Shaping a nanobody against an anti-sigma factor antagonist

The starting design is a nanobody (VHH) that lays its CDR3 loop, part of CDR1 and several framework residues against a mostly helical face of its target, an anti-sigma factor antagonist from Acetobacteraceae.

Target sequence: MDIKVNIRPEGTEVSLSGKLTFAAHAAFRTVVTEHVDRPGGQAVTLDLGGIEYIDSAGLGMLLLAREAAQKHGRAVILRGARAQVARILSVSKFDLLFGIRP

Starting nanobody: QVQLQQSGGGLVQAGGSLRLSCAASGRGYIIYQMGWFRQAPGKEREFVGGIGLGSGSITYADSVRGRFTISRDDAKATVYLQMNSLKPEDTAVYYCATVASRRNAKIAPYKFIWGQGTQVTVSS

Numbering runs sequentially along each chain, with no antibody scheme. All structures and outcomes are computed rather than measured, each effect coming from a comparison of predicted interfaces.

The binder's Phe112 sits among target Phe22, His25, Ala57, Gly60, Met61 and Leu64. Target Phe22 is also surrounded by the binder's Gln33, Phe37, Phe47, Ala97 and Val99, while binder Ile107 and Tyr110 reach neighbouring leucines on the target.

Each trial changes the incumbent, the best nanobody so far, and its changes are carried forward only if the variant outranks it. Residues belong to the binder unless marked as the target's.

Problem 1. What happens with tryptophan in place of Met34 in CDR1 and phenylalanine in place of Ala97 in CDR3?

Solution. The variant ranks far lower. Ala97 lies against target Phe22, whereas Phe97 meets target Pro9 in a different pose. Met34 only grazes target Phe22, and Trp34 holds no steady contact. The added bulk may prevent the original fit.

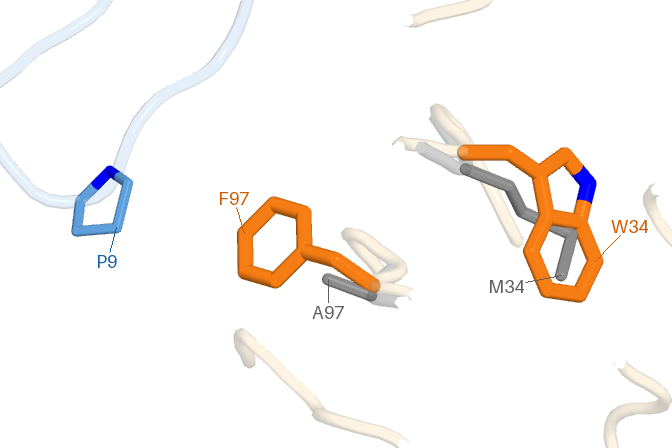
Phenylalanine in place of Ala97 and tryptophan in place of Met34, with target Pro9 and the old binder laid onto the new pose (old side chains gray, new orange, target blue). Throughout, dashed lines are the polar contacts of just the one model drawn; the text goes by what most predictions agree on, which may be fewer bonds.

Problem 2. How does CDR3 respond to glycine in place of Pro109 and tryptophan in place of Tyr110?

Solution. The modelled interface deteriorates sharply. Tyr110 rests on target Ser56, Leu59 and Leu63, the last of which Pro109 brushes, but the variant cannot be placed reliably. A looser backbone or an oversized ring could be responsible.

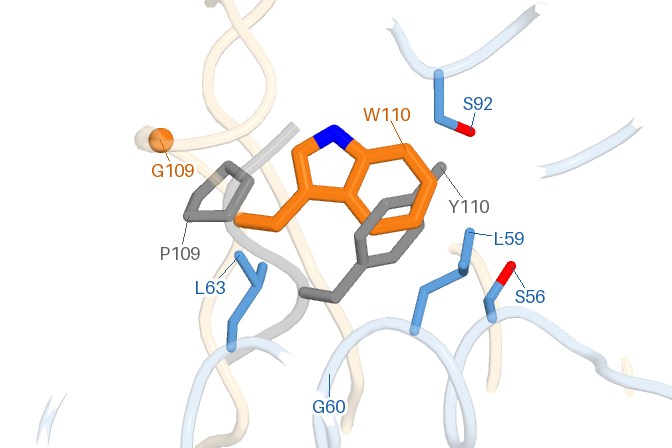
Tryptophan in place of Tyr110 and glycine in place of Pro109, with target Ser56, Leu59 and Leu63.

Problem 3. What follows from glycine in place of Ala97 and tyrosine in place of Phe112, both in CDR3?

Solution. The pair is predicted to impair binding severely, leaving the pose uncertain. Glycine removes the methyl group that meets target Phe22, and tyrosine brings a hydroxyl to the largely nonpolar surroundings of Phe112. Burying that hydroxyl without a partner could be costly.

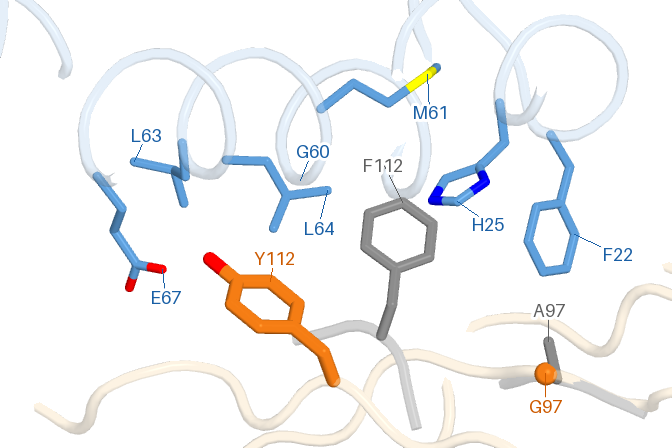
Tyrosine in place of Phe112 and glycine in place of Ala97, overlaid on the earlier pose near target Phe22 and Leu64.

Problem 4. What about leucine in place of Met34 and tryptophan in place of Phe112?

Solution. This design is predicted to bind much worse, and no dependable pose emerges. Met34 hardly reaches the target, whereas Phe112 lies close against the helix at target Ala57 and Gly60. The larger indole may not fit there, although the two changes are not separated.

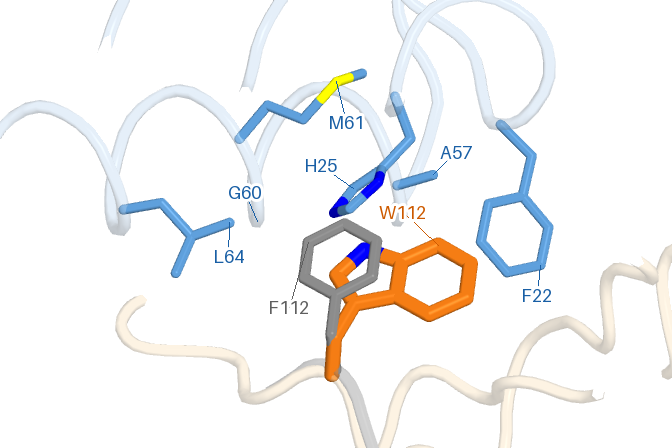
Tryptophan in place of Phe112, overlaid on the earlier pose with target Phe22, Ala57 and Gly60.

Problem 5. How does the design fare with isoleucine in place of Lys111 and valine in place of Phe112?

Solution. It ranks far below the incumbent, with no trustworthy placement. Isoleucine cannot form the salt bridge that Lys111 makes with target Glu67, and valine is probably too short to fill the space of the Phe112 ring.

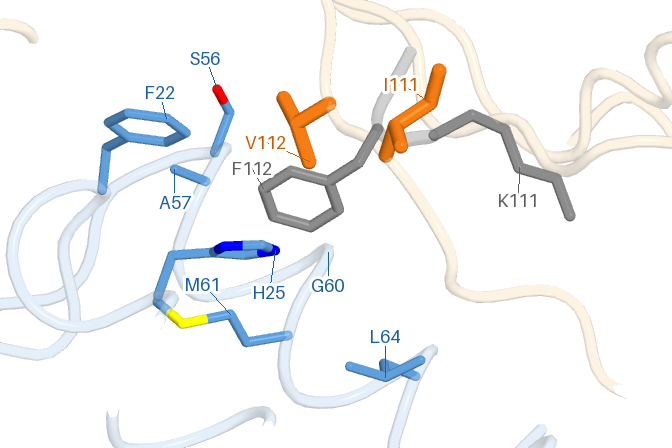
Valine in place of Phe112 and isoleucine in place of Lys111, with target Phe22, Met61 and Leu64.

Problem 6. What is the effect of leucine in place of Gly35 in CDR1 and threonine in place of Ile107 in CDR3?

Solution. Predicted binding is much worse, and the new contacts are uncertain. Gly35 just reaches target Phe22, so a leucine might crowd that ring. Ile107 leans on target Lys93, Leu96 and Leu97, a patch that a smaller, polar threonine may cover poorly.

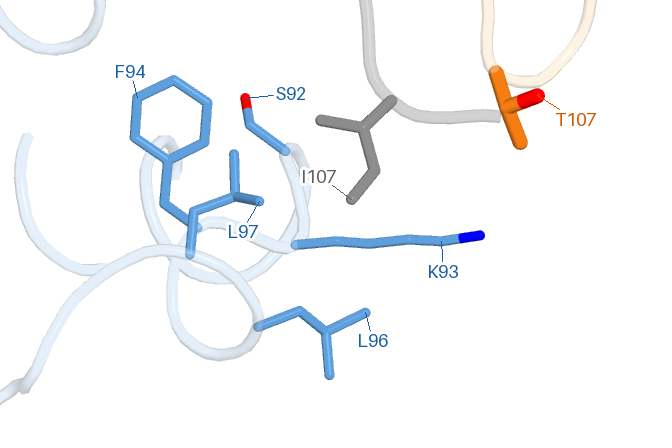
Threonine in place of Ile107, overlaid on the earlier pose with target Lys93, Leu96 and Leu97.

Problem 7. What comes of arginine in place of Lys111 and histidine in place of Phe112?

Solution. The modelled interface deteriorates greatly, and the binder finds no convincing position. Arginine retains the positive charge that pairs with target Glu67. Suspicion therefore falls on histidine, a more polar partner for target Met61 and Leu64, though neither change is tested alone.

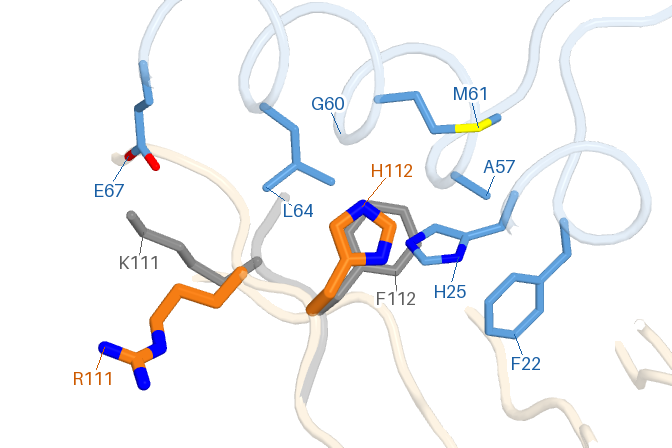
Histidine in place of Phe112 and arginine in place of Lys111, overlaid on the earlier pose with target Met61, Leu64 and Glu67.

Problem 8. In CDR1, what do serine in place of Tyr32 and glutamate in place of Gln33 do?

Solution. Together they are predicted to impair binding greatly. Tyr32 rests against target Ser56, and Ser32 hydrogen-bonds to it instead. Gln33 hydrogen-bonds to target Asp55 and Ser56. Glu33 still touches target Phe22 and bonds to target Ser56, adding a bond to the backbone of target Ala57, but it now faces target Asp55 with a like charge. Repulsion and the lost ring plausibly outweigh the new hydrogen bonds.

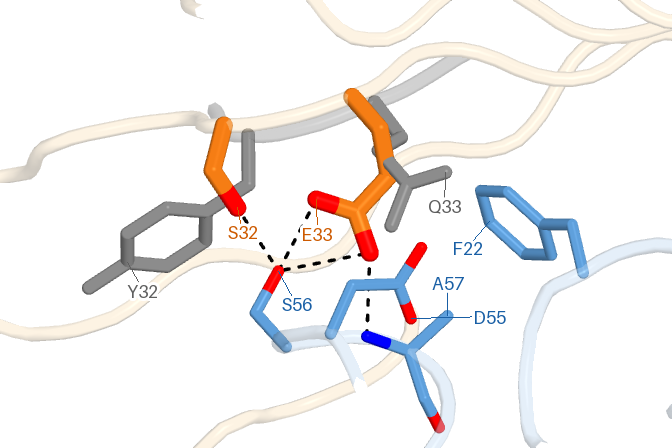
Glutamate in place of Gln33 and serine in place of Tyr32, with target Phe22, Asp55, Ser56 and Ala57.

Problem 9. Where does a variant rank with arginine in place of Gly35 and arginine in place of Lys106 in CDR3?

Solution. It ranks far lower and lacks a reliable pose. The original residues only skim the target, Gly35 at its Phe22 and Lys106 at its Lys93, so lost contacts explain little. A long, charged side chain may be hard to accommodate beside target Phe22.

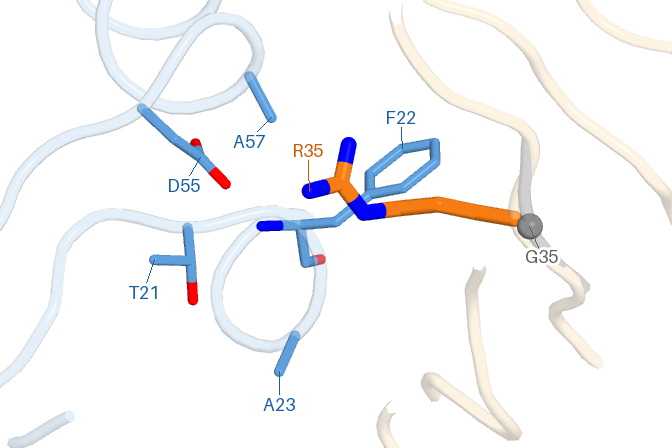
Arginine in place of Gly35, overlaid on the earlier pose with target Thr21, Phe22 and Asp55.

Problem 10. What results from glutamine in place of Ile107 and valine in place of Phe112?

Solution. The nanobody is predicted to bind far worse, its position unresolved. Glutamine offers a polar amide where Ile107 meets target Leu96 and Leu97, while valine removes the ring beside target Phe22. Both hydrophobic contacts probably suffer.

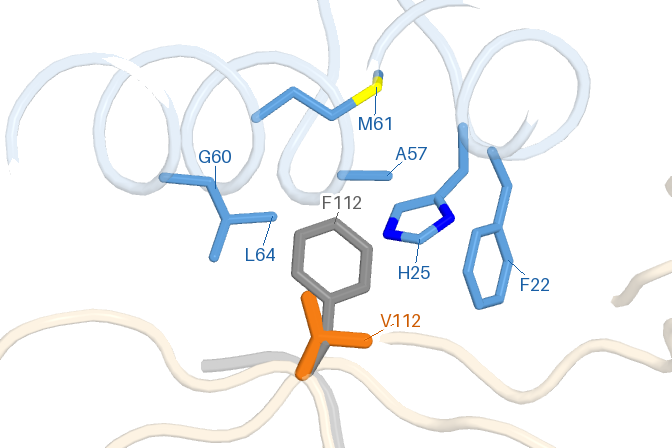
Valine in place of Phe112, overlaid on the earlier pose with target Phe22, His25 and Met61.

Problem 11. And with glutamate in place of Ile107 and leucine in place of Phe112?

Solution. The modelled interface deteriorates severely, giving no credible arrangement. Glutamate could in principle pair with target Lys93, but it would also put a charge beside the leucines that Ile107 covers. Leucine keeps position 112 hydrophobic yet lacks the broad, flat ring that may matter there.

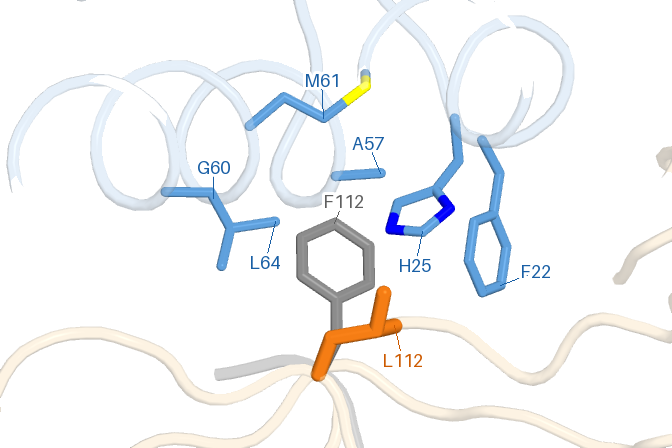
Leucine in place of Phe112, overlaid on the earlier pose with target Phe22, Gly60 and Leu64.

Problem 12. How do proline in place of Tyr110 and tryptophan in place of Phe112 affect the design?

Solution. It ranks much lower, and its pose is in doubt. Proline removes the ring lying on target Ser56, Leu59 and Leu63 and may bend the loop, while tryptophan may overfill the site of Phe112.

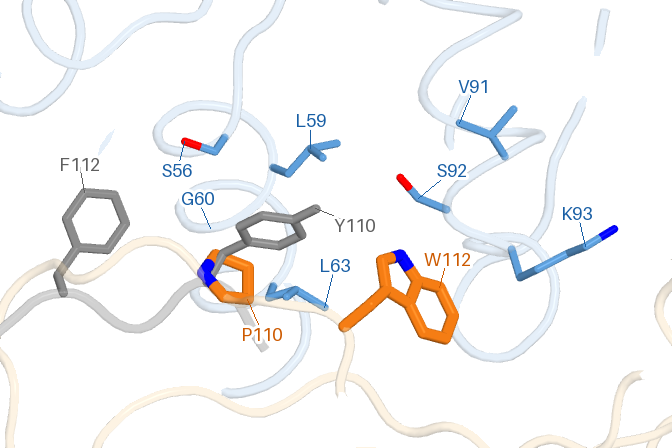
Proline in place of Tyr110 and tryptophan in place of Phe112, with target Ser56, Leu59 and Leu63.

Problem 13. What happens in CDR3 with histidine in place of Val99 and leucine in place of Ile107?

Solution. These changes are predicted to impair binding heavily, with no clear pose remaining. Val99 nestles against target Phe22, Ser56 and Ala57, where histidine may be too large or polar. Leucine preserves the chemistry of Ile107, but its different branching could also contribute.

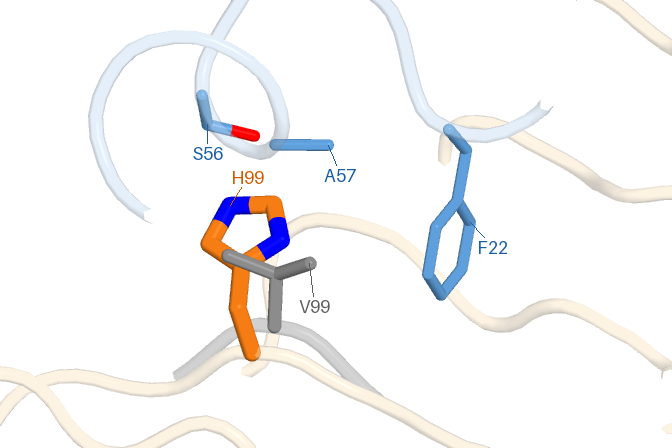
Histidine in place of Val99, overlaid on the earlier pose with target Phe22, Ser56 and Ala57.

Problem 14. What follows from isoleucine in place of Thr98 and threonine in place of Pro109, both in CDR3?

Solution. The variant ranks higher and becomes the incumbent. Thr98 grazes target Phe22, while Ile98 has no steady target contact; Thr109, like the proline, only brushes target Leu63. The contacts do not explain the gain, which might come from the loop's shape.

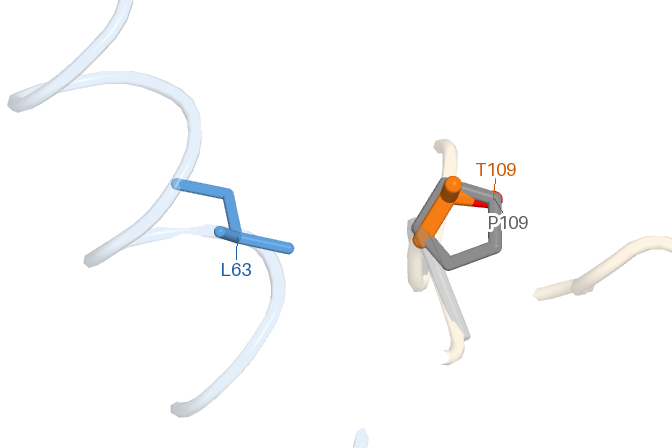
Threonine in place of Pro109, with target Leu63.

Problem 15. What is the effect of aspartate in place of Gly52 in CDR2 and arginine in place of Thr109?

Solution. The modelled interface improves, and both changes are kept. Position 52 makes no steady target contact before or after. Where threonine merely skims target Leu63, Arg109 lies against both target Leu63 and Leu97, though near the like charge of target Arg66. Packing by its long carbon chain may outweigh that repulsion.

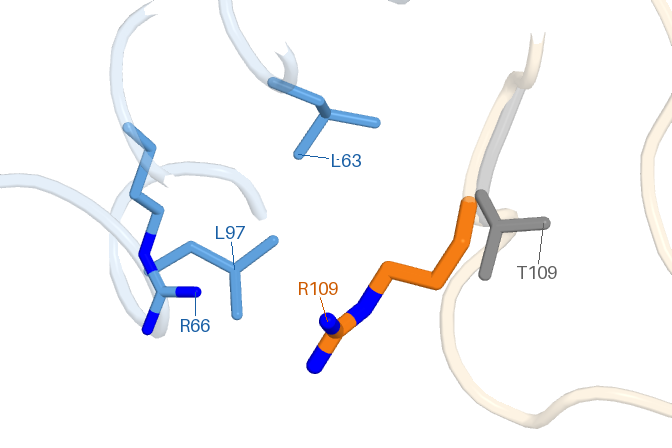
Arginine in place of Thr109, with target Leu63, Arg66 and Leu97.

Problem 16. How does the design fare with serine in place of Tyr32 and valine in place of Arg109?

Solution. It is predicted to bind much worse, so the incumbent stays. Val109 loses target Leu97 and scarcely reaches target Leu63, and Ile107 loses its contact with target Lys93. Ser32 again trades ring packing for a hydrogen bond to target Ser56. Either shortened side chain could account for the decline.

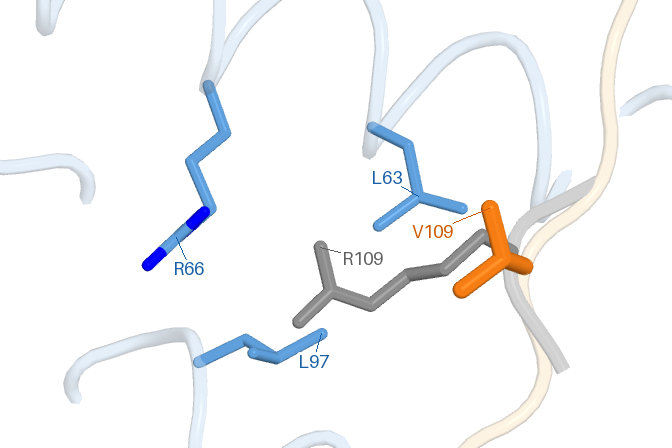
Valine in place of Arg109, with target Leu63, Arg66 and Leu97.

Problem 17. What comes of tyrosine in place of Met34 and methionine in place of Arg109?

Solution. The pair is predicted to improve binding and is carried forward. Met109 keeps the contacts with target Leu63 and Leu97 without placing a positive charge near target Arg66, a plausible source of the gain. Tyr34, like Met34, only grazes target Phe22, but its contribution cannot be excluded.

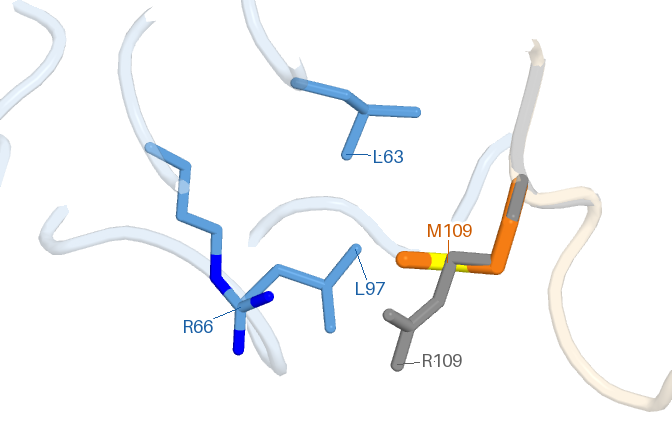
Methionine in place of Arg109, with target Leu63, Arg66 and Leu97.

Problem 18. What do alanine in place of Tyr110 and leucine in place of Phe112 do?

Solution. The modelled interface deteriorates steeply, and the variant has no settled pose. Two rings that cover the target helix from Ser56 to Leu64 give way to smaller side chains, probably leaving much of that surface unpacked.

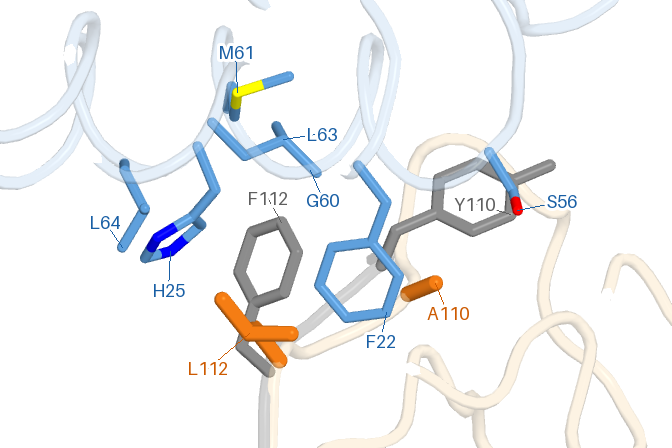
Leucine in place of Phe112 and alanine in place of Tyr110, overlaid on the earlier pose with target Phe22, Leu63 and Leu64.

Problem 19. What about tyrosine in place of Val99 and valine in place of Ile107?

Solution. This variant ranks far lower and adopts a different pose. Position 99 leaves target Phe22, Ser56 and Ala57 for target Ala27, and position 107 leaves its leucine patch for target Lys4. Tyrosine may be too bulky for the original site, though it is not tested alone.

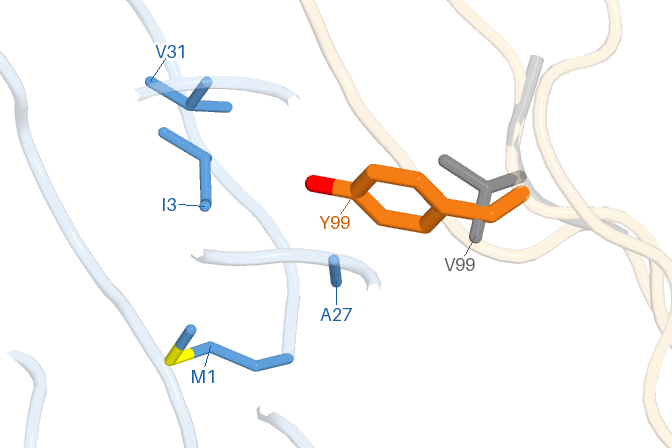
Tyrosine in place of Val99, with target Ala27 and Val31 and the old binder laid onto the new pose.

The best design is the incumbent from trial 17, which ranks far higher than the start. It carries tyrosine in place of Met34, aspartate in place of Gly52, isoleucine in place of Thr98 and methionine in place of Pro109. Its interface is predicted with confidence, although Asp52 now lies near the like charge of target Asp55 and the Lys111 salt bridge is not among its contacts.

Final nanobody: QVQLQQSGGGLVQAGGSLRLSCAASGRGYIIYQYGWFRQAPGKEREFVGGIDLGSGSITYADSVRGRFTISRDDAKATVYLQMNSLKPEDTAVYYCAIVASRRNAKIAMYKFIWGQGTQVTVSS

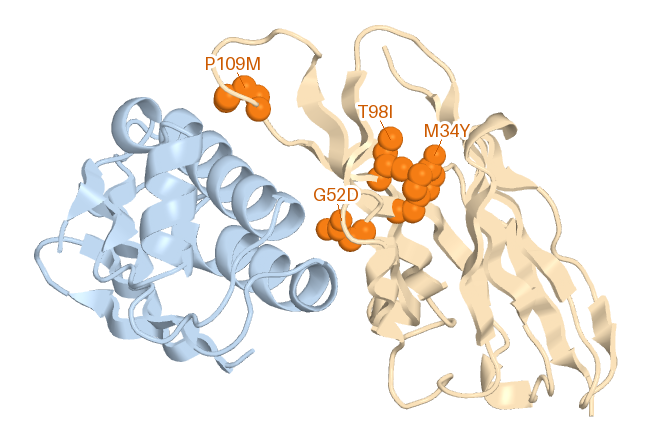
The final complex, with the target pale blue, the binder pale orange and side chains that differ from the start as orange spheres.

For this target, the predictions favor a largely hydrophobic interface: phenylalanine at binder position 112, compact valine at 99, isoleucine at 107 and tyrosine at 110, with framework Phe37, Phe47 and Trp114 around target Phe22 and His25. At 109 they favor a long, uncharged side chain that reaches target Leu63 and Leu97. Beside target Asp55 and Ser56, they favor keeping the Tyr32 ring and the neutral amide of Gln33.

They disfavor replacing Phe112, adding bulk at 35, 97 or 99, making 107 polar, and putting a negative charge at 33. Because every trial pairs two changes, each single-position preference remains an inference.